# Fitting a nanobody to the helical face of a STAS domain

The target, a STAS domain-containing protein from Methylococcaceae, posed a problem of mixed chemistry. Its helices presented leucine, valine and tryptophan side chains among polar groups, and an acidic strand ran alongside. A binder had to cover the nonpolar surface while finding partners for the polar atoms it cut off from water.

All structures and binding effects described here were predicted by computation, and none was measured.

Target sequence: MTTNVQCNEGICLLKLGNELTIYNVAEYKQQLETGWQQNQELHLDLSDVLEIDSAGVQLLLWLKKTAGSLKLVHHSKAVIEVFELLNLTAHFGDPIILTQ

Starting nanobody (VHH): QVQLQESGGGLVQPGGSLRLSCAASGFTISKYVMYWVRQAPEKGLEWVSTIAAGEGDTYYKDSVKGRFTVSRDNAKNTLYLQMNSLKPEDAAQYYCATLRIGGRASVYRGQGTQVTVSS

The predicted pose of the binder on its target:
């Protein structure tokens, strides 16, 4: 399920759906370009991401380069596996926390 | 069948330069995000650089930014890493890699090429 970017008091949140892949990264990029301003902090909730591929990683790298402040939160198992395979956690700088 | 073959490693002095190559077959590299990763003895795998599919935006680990340049030659289906101002901490086995598109994530990478930096 894809949700719109929601912003409150300078913090914008986007919760991603079940896929972050070649099949839907263009839609996410369009939502982020229209619903988010560079001077706001962007939180990307990854808790529902069941599948991520190379295009998905490219979107995250693009966001890190272009966003003024990016926070990845609630990394799913699928995202953790990819981040471990490529050792990307340090690049993004967000802790991987598994909480309820 | 996806294959990646790295080459161009060797022994250099601190401050020296090397250019690594990664010849790819079985897929078109410009359509995939390509990665350089490295592994030093007794250390885990470390991401170094990425070149994006399509227009080819580049991304670098902070400690190599300004010293390393990733590029590709689409006609030769080959990825490159130009490494300048090499430091002892850059010594490692270097691999090029990509992720499988669709389905369960997995890394395709080659055998690696060794970079040694010592006086």
């Amino acid at each position: 399920m894809t949700t719109n970017v929601q912003c409150n008091e300078g913090i914008c949140l986007l919760k991603l759906g079940n896929e972050l892949t070649i099949y839907n990264v263009a839609e996410y990029k369009q939502q982020l370009e229209t619903g988010w301003q560079q001077n706001q902090e962007l939180h990307l909730d990854l808790s529902d991401v069941l599948e991520i591929d190379s295009a998905g990683v490219q979107l995250l790298l693009w966001l890190k380069k272009t966003a003024g402040s990016l926070k990845l939160v609630h990394h799913s198992k699928a995202v953790i596996e990819v981040f471990e395979l490529l050792n990307l956690t340090a690049h993004f700088g967000d802790p991987i926390i598994l909480t309820q | 069948q996806v294959q990646l073959q790295e080459s161009g490693g060797g022994l250099v002095q601190p401050g020296g330069s090397l250019r690594l190559s990664c010849a790819a077959s079985g897929f078109t590299i410009s359509k995939y995000v390509m990665y350089w990763v490295r592994q030093a003895p007794e250390k885990g795998l470390e991401w170094v650089s990425t070149i994006a599919a399509g227009e080819g935006d580049t991304y670098y680990k902070d400690s190599v930014k300004g010293r390393f340049t990733v590029s590709r030659d689409n006609a030769k289906n080959t990825l490159y890493l130009q490494m300048n101002s090499l430091k002892p901490e850059d010594a490692a086995q270097y691999y090029c890699a990509t992720l499988r598109i669709g389905g369960r994530a997995s890394v395709y990478r080659g055998q690696g090429t060794q970079v040694t930096v010592s006086s």

Numbering runs sequentially along each chain and follows no antibody scheme. A script chose the mutations, always in the binder, and made each variant from the incumbent, the best design up to that point. The binder initially met the target with its framework and all three variable loops, CDR1, CDR2 and CDR3.

## CDR3 along the acidic strand and its neighboring helix

The first variant combined p.Gly102Arg and p.Gly103His in CDR3. Gly102 had grazed target Glu51 and Asp53, and the backbone of Gly103 had made a hydrogen bond to that same glutamate. Predicted binding was reduced, and the complex could not be modelled with confidence. Arginine would seem to suit an acidic strand, but glycine permits backbone angles that other residues resist, and losing both glycines may have strained the loop.

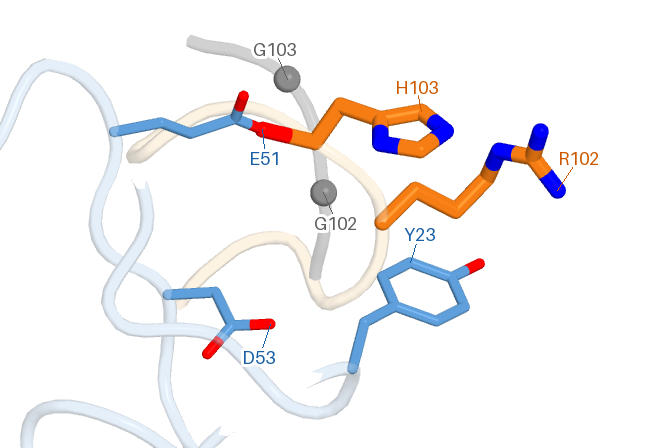
Mutations p.Gly102Arg and p.Gly103His, with old residues in gray, new side chains in orange, and target Tyr23, Glu51 and Asp53 in blue. Throughout, dashed lines are the polar contacts of just the one model drawn; the text goes by what most predictions agree on, which may be fewer bonds.

Further along CDR3, p.Ala105Gly and p.Val107Ala trimmed two side chains. Ala105 had lightly touched target Ile52, Val82 and Leu85, while Val107 had rested against target Leu85. This pair reduced predicted binding and gave no reliable arrangement of the chains. Less nonpolar cover or a floppier loop could have been responsible.

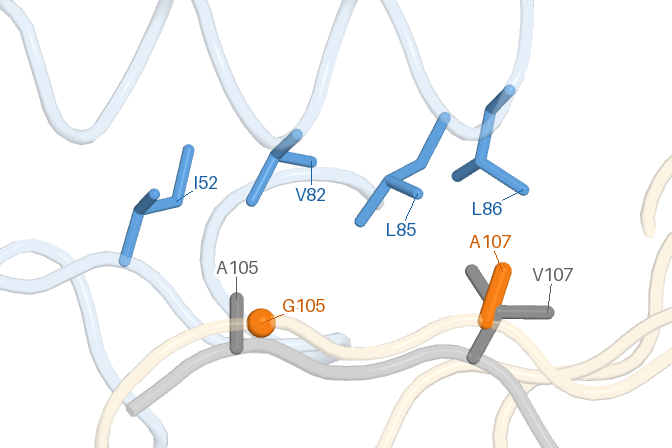
Mutations p.Val107Ala and p.Ala105Gly beside target Ile52, Val82, Leu85 and Leu86.

## The central helix and the loops around it

Next, p.Tyr35Ile was paired with p.Gly102Arg. In CDR1, Tyr35 had lain against target Val57 and Leu86, whereas Gly102 had only skirted the acidic strand. The result was reduced predicted binding. No dependable pose emerged, so contacts could not show which mutation was costly.

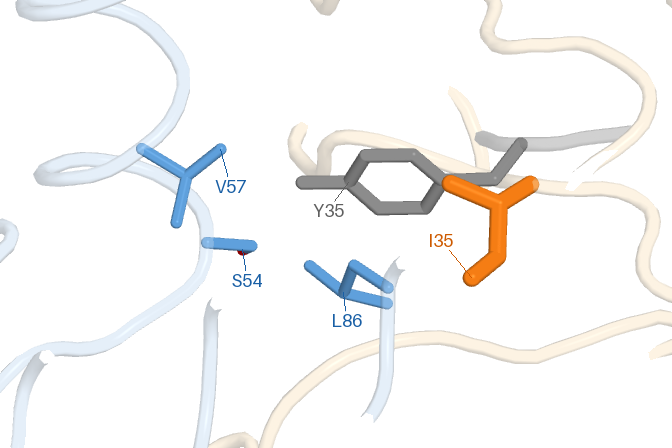
Mutation p.Tyr35Ile with target Ser54, Val57 and Leu86.

Another variant added a ring with p.Val33Tyr and removed a hydroxyl with p.Tyr59Phe. Val33 of CDR1 had contacted target Ser54 and Gln58, and Tyr59 of CDR2 had covered target Leu61, Trp62 and Lys65. Predicted binding was reduced, with the binder's placement uncertain. Tyrosine may have been too bulky so near the helix, although the missing hydroxyl could also have mattered.

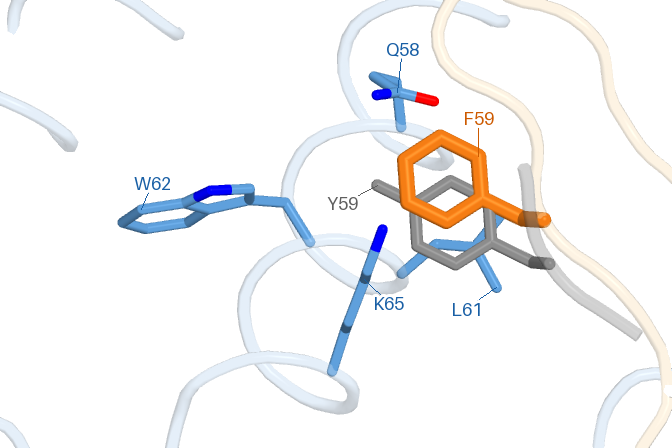
Mutation p.Tyr59Phe near target Gln58, Leu61, Trp62 and Lys65.

Mutations p.Tyr35Arg and p.Gly103Asn replaced the ring on target Val57 and Leu86 and the glycine bonded to target Glu51. Together they reduced predicted binding, leaving no trustworthy model of the interface. Burying a charge among aliphatic side chains is generally expensive, which offered one plausible explanation.

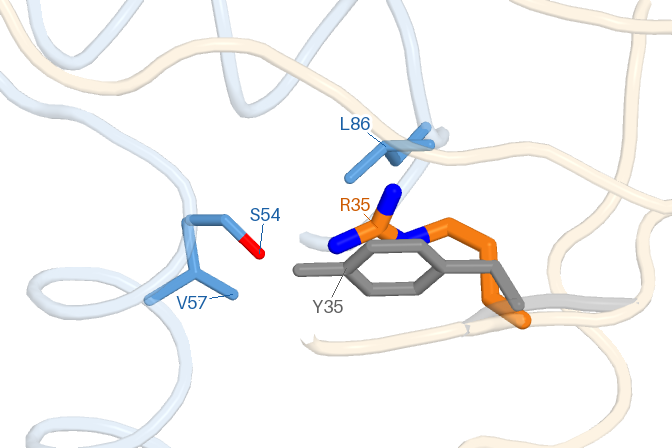
Mutation p.Tyr35Arg, overlaid on the earlier design's pose, with target Ser54, Val57 and Leu86.

In CDR3, p.Leu99Ile and p.Val107Ile altered shape while staying nonpolar. Leu99 had sat against target Ser54 and Leu86, and Val107 against target Leu85. Predicted binding was reduced relative to the incumbent. The chains found no convincing fit, suggesting that hydrophobic character alone was not enough at one or both positions.

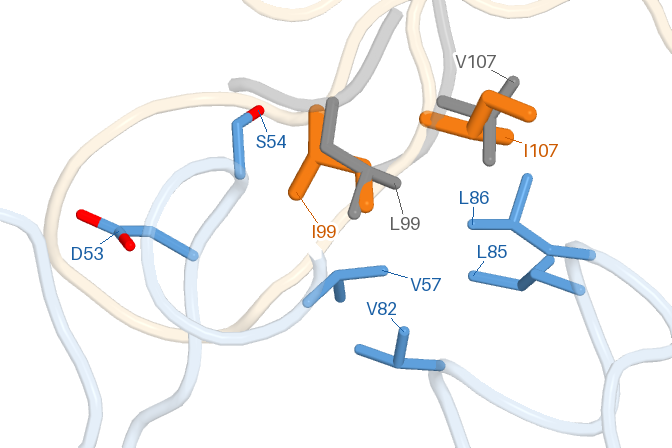
Mutations p.Leu99Ile and p.Val107Ile among target Ser54, Val82, Leu85 and Leu86.

The pair p.Tyr35Leu and p.Gly102Val put aliphatic residues in place of the tyrosine on target Val57 and Leu86 and the glycine near target Glu51 and Asp53. Again predicted binding was reduced, and the pose was unresolved. Valine might have restricted the CDR3 turn, but its effect could not be separated from the loss of the ring.

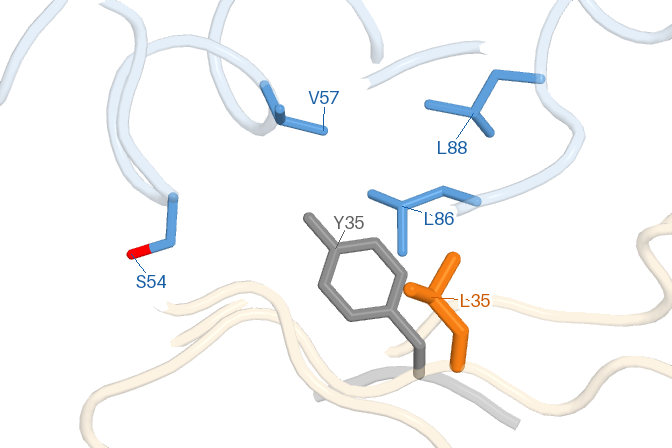
Mutation p.Tyr35Leu beside target Ser54, Val57, Leu86 and Leu88.

With the starting design still the incumbent, p.Ala52Ser was combined with p.Ile101Pro. Binder Ala52 in CDR2 had touched target Gln58, and Ile101 in CDR3 had leaned on target Ile22. This variant showed reduced predicted binding and no credible docking geometry. Proline lacks a backbone NH and limits backbone rotation, either of which may have disturbed CDR3.

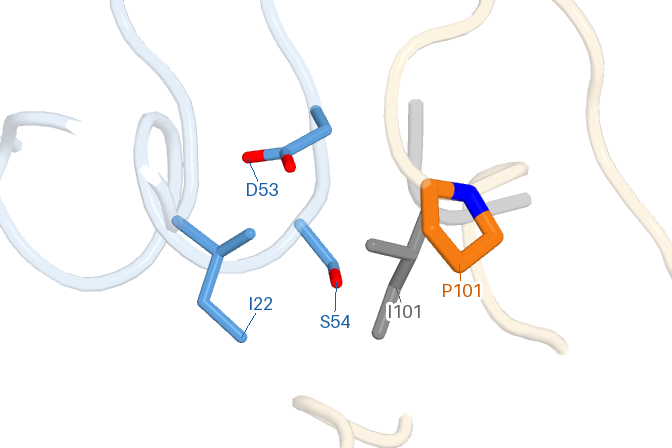
Mutation p.Ile101Pro with target Ile22, Asp53 and Ser54.

Then came p.Ile29Leu and p.Ile101Asn. Ile29 in CDR1 had made no lasting contact with the target, while Ile101 had supplied the contact with target Ile22. Predicted binding was greatly improved, and both mutations were carried forward.

Leu29 also lacked a steady contact, and Asn101 only brushed target Glu51 and Asp53. Elsewhere, binder Tyr35 gained packing and a hydrogen bond to the backbone at target Ser54, and framework Trp47 formed a backbone-to-backbone hydrogen bond with target Leu86. Tyr35 lost its packing on target Leu86, and the backbone bonds from binder Leu45 and Ala53 to target Asn87 and Gln58, respectively, disappeared. A polar residue beside the acidic strand perhaps let the interface settle differently, though neither mutation was tested alone.

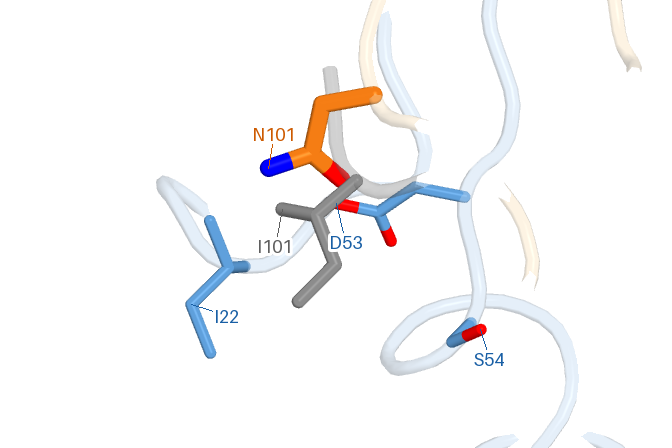
Mutation p.Ile101Asn near target Ile22, Asp53 and Ser54.

## The flanks held by CDR2 and CDR3

The new incumbent received p.Tyr59Ile and p.Arg104Asn. Tyr59 had by now hydrogen-bonded to target Gln58 while packing against it and target Leu61, Trp62 and Lys65. Arg104 in CDR3 had scarcely reached target Glu81. Predicted binding was sharply reduced, and no pose could be trusted. Isoleucine offers neither a flat ring nor a hydroxyl, making the tyrosine's loss the likelier cause.

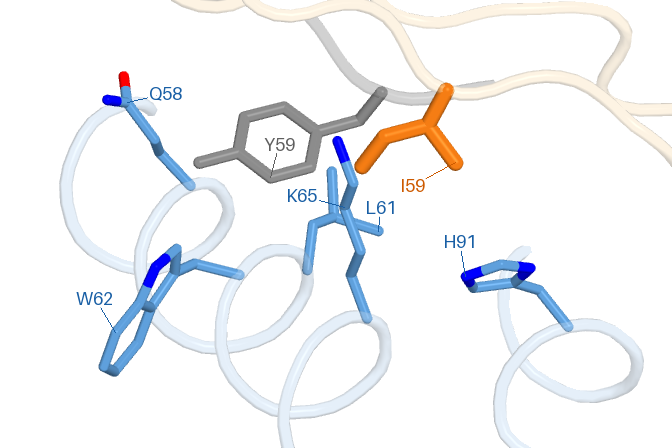
Mutation p.Tyr59Ile with target Gln58, Leu61, Trp62, Lys65 and His91.

Larger nonpolar side chains entered with p.Thr58Met and p.Asn101Phe. Binder Thr58 in CDR2 had bonded through its backbone to target Lys65, and Asn101 had sat at the edge of target Glu51 and Asp53. A large reduction in predicted binding followed, without a well-defined complex. Phenylalanine may have suited the acidic surroundings poorly, though methionine could have contributed.

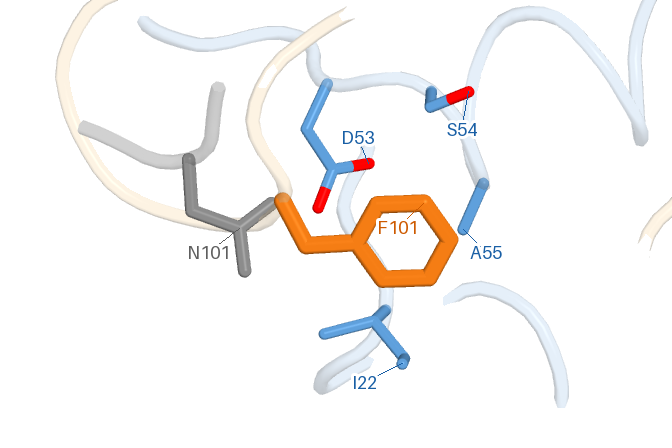
Mutation p.Asn101Phe beside target Ile22, Asp53, Ser54 and Ala55.

Mutations p.Tyr59Leu and p.Ala105Ile changed the tyrosine spanning target Gln58, Leu61, Trp62 and Lys65, and an alanine that now rested on target Val82. They greatly reduced predicted binding, and the binder could not be placed reliably. The outcome was consistent with a need for tyrosine at binder position 59, with crowding at position 105, or with both.

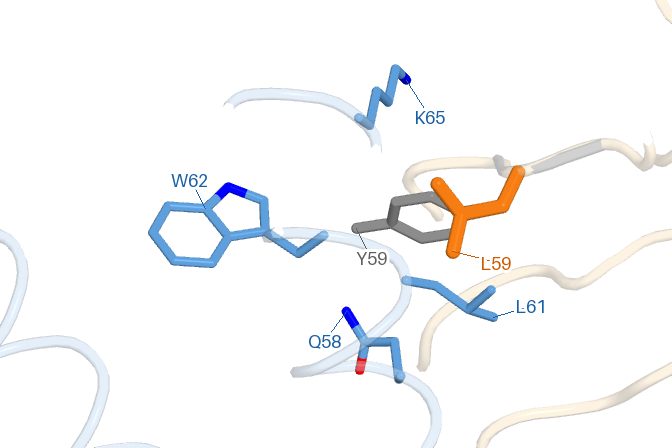
Mutation p.Tyr59Leu, superimposed on the earlier design's pose, with target Gln58, Leu61, Trp62 and Lys65.

## Around target Ser54 and the adjoining strand

Within CDR1, p.Val33Pro was joined by p.Tyr35Leu. Val33 had touched target Ser54 and Gln58. Tyr35 had contacted target Ser54 and Val57 and hydrogen-bonded to the serine's backbone. Predicted binding improved markedly, making this variant the incumbent.

Pro33 fitted against target Ser54, Ala55 and Gln58, while Leu35 only grazed target Ser54 and Leu86. Binder Thr50 gained contact with target Gln58, and Leu99 gained a backbone-to-backbone hydrogen bond with target Ser54 and packing against target Val82. Binder Gly102 lost a backbone bond to target Glu51, and Ala105 lost its packing on target Val82. A compact proline and a smaller residue at position 35 may together have let the helix seat more closely. Since p.Tyr35Leu had also appeared in an unfavorable pair, that earlier result had been a poor guide to the mutation itself.

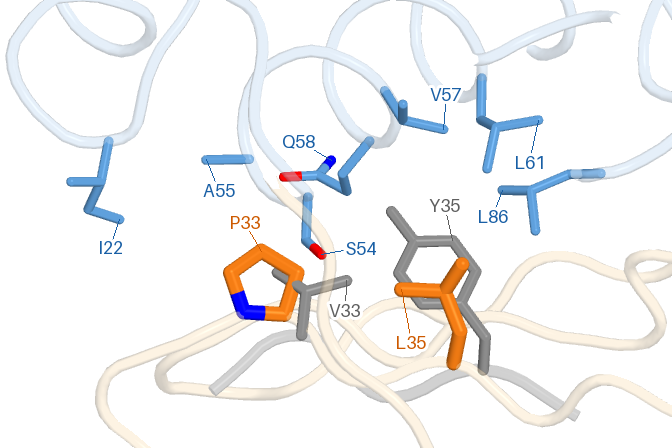
Mutations p.Val33Pro and p.Tyr35Leu among target Ser54, Ala55, Val57, Gln58 and Leu86.

The following variant carried p.Lys31Asp and p.Pro33Val in CDR1. Lys31 had made glancing contact with target Ile22, and Pro33 had lain against target Ser54, Ala55 and Gln58. Predicted binding was strongly reduced.

The pose shifted. Asp31 had no steady partner, and Val33 packed only against target Ser54, to which its backbone also bonded. Binder Leu35 gained contact with target Leu86, and Ala53 regained its bond to target Gln58. However, binder Trp47 lost its packing on target Leu61 and its backbone bond with target Leu86, and Thr50 left target Gln58. Proline probably helped hold the pose, although the charge reversal at position 31 remained an alternative explanation.

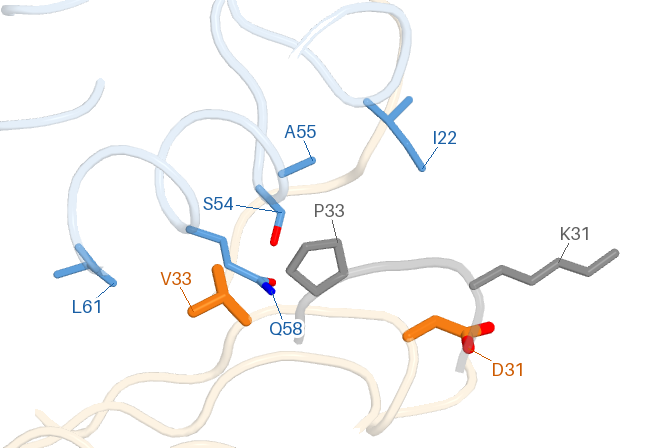
Mutations p.Pro33Val and p.Lys31Asp with target Ile22, Ser54, Ala55, Gln58 and Leu61.

In CDR3, p.Leu99Val was combined with p.Gly102Arg. Leu99 had contacted target Asp53, Ser54, Val82 and Leu86, with backbone hydrogen bonding to the serine. Gly102 had just reached target Leu50 and Glu51. Predicted binding was improved, and the pair passed into the incumbent.

Val99 kept the hydrogen bonding and all the packing except that on target Asp53, while Arg102 lay against target Glu51. Valine may have fitted more comfortably, and arginine may have complemented the strand's negative charge, though it formed no salt bridge. Its earlier appearances had involved different partner mutations and a different incumbent.

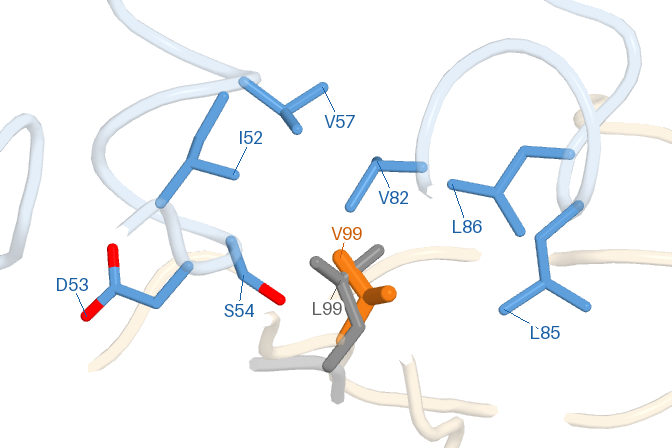
Mutation p.Leu99Val near target Asp53, Ser54, Val82 and Leu86.

Mutations p.Pro33Arg and p.Asp57Tyr replaced the proline on target Ser54, Ala55 and Gln58, and a CDR2 aspartate that had formed a salt bridge with target Lys65. The reduction in predicted binding was large, and no clear pose remained. Crowding at the helix and removal of the charge pair were both plausible causes.

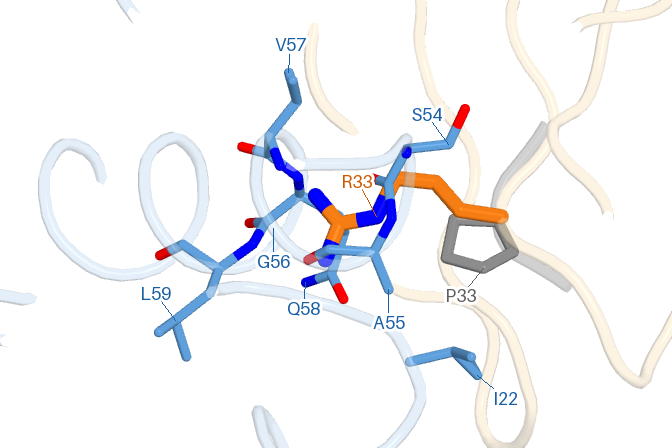
Mutation p.Pro33Arg, laid over the earlier design's pose, with target Ile22, Ser54, Ala55 and Gln58.

A further CDR3 variant brought together p.Arg100Lys and p.Ser106Ala. Arg100 had made a salt bridge with target Glu51 and touched target Asp53, while Ser106 had skimmed target Leu85. Predicted binding was essentially unchanged, so the incumbent stayed. Lys100 kept the aspartate contact without the salt bridge, and Ala106 remained at the margin of the leucine. That particular salt bridge therefore seemed dispensable, at least with the positive charge retained.

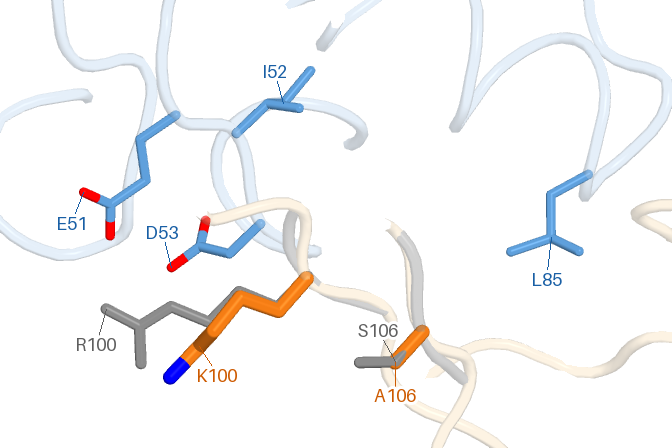
Mutations p.Arg100Lys and p.Ser106Ala beside target Glu51, Ile52, Asp53 and Leu85.

The same loop received p.Val99Leu and p.Ala105Pro. Val99 had contacted target Ser54, Val82 and Leu86 and bonded to the serine through its backbone, and Ala105 had rested on target Glu81. Predicted binding was reduced, and neither mutation was kept.

Leu99 touched target Asp53, Ser54 and Val82, keeping a bond to the serine but losing the backbone-to-backbone one. Pro105 contacted target Glu81 and Val82, and binder Thr98 gained a hydrogen bond to target Ser54. Meanwhile Arg100 lost its hold on target Glu51 and Asp53, and Asn101 lost its backbone pairing with target Ile52. The longer side chain or the rigid proline may have eased CDR3 off the strand.

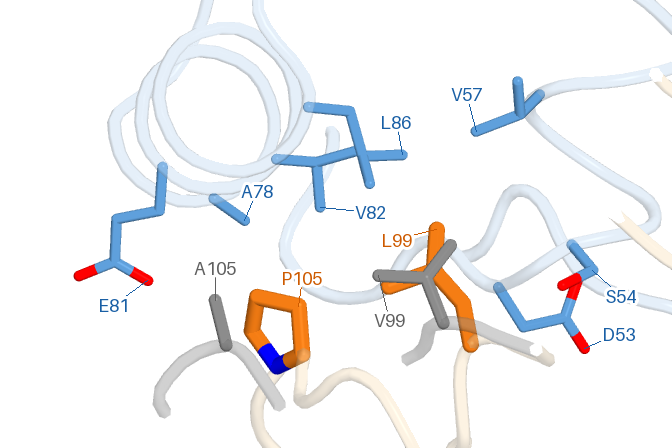
Mutations p.Val99Leu and p.Ala105Pro among target Asp53, Ser54, Glu81, Val82 and Leu86.

## The interface as a whole

The best design carried p.Ile29Leu, p.Val33Pro, p.Tyr35Leu, p.Leu99Val, p.Ile101Asn and p.Gly102Arg. Its predicted binding was greatly improved over the start, and its interface was modelled with confidence.

Final sequence: QVQLQESGGGLVQPGGSLRLSCAASGFTLSKYPMLWVRQAPEKGLEWVSTIAAGEGDTYYKDSVKGRFTVSRDNAKNTLYLQMNSLKPEDAAQYYCATVRNRGRASVYRGQGTQVTVSS

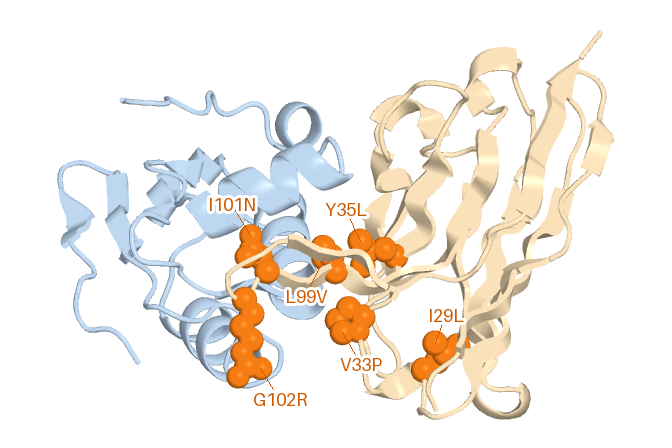
The whole final complex, with the target in pale blue, the binder in pale orange, and side chains that differ from the start as orange spheres.

Around target Ser54, the predictions favored compact nonpolar binder residues: Pro33 against the helix, Leu35 nearby, and Val99 reaching target Val82 and Leu86 while its backbone bonded to the serine. Aromatic residues covered the broader surfaces. Binder Trp47 lay on target Leu61, Leu86, Leu88 and His91, and Tyr59 on target Gln58, Leu61, Trp62 and Lys65. Binder Asp57 and the backbone of Thr58 also engaged that lysine.

Along the acidic strand, the predictions favored polar and positive residues. Binder Arg100 and Arg102 met target Glu51, with lysine apparently acceptable at position 100. Asn101 paired with the backbone of target Ile52 and hydrogen-bonded to target Glu81 and the backbone of target Ala78. Small Ala105 and nonpolar Val107 completed the binder's edge against target Glu81 and Leu85.

The predictions disfavored variants with bulky residues at binder position 33, arginine at 35, aliphatic replacements for Tyr59, proline or phenylalanine at 101, or substitutions of Gly103 or Ala105. Because the mutations came in pairs, each preference remained an inference about a residue in its context.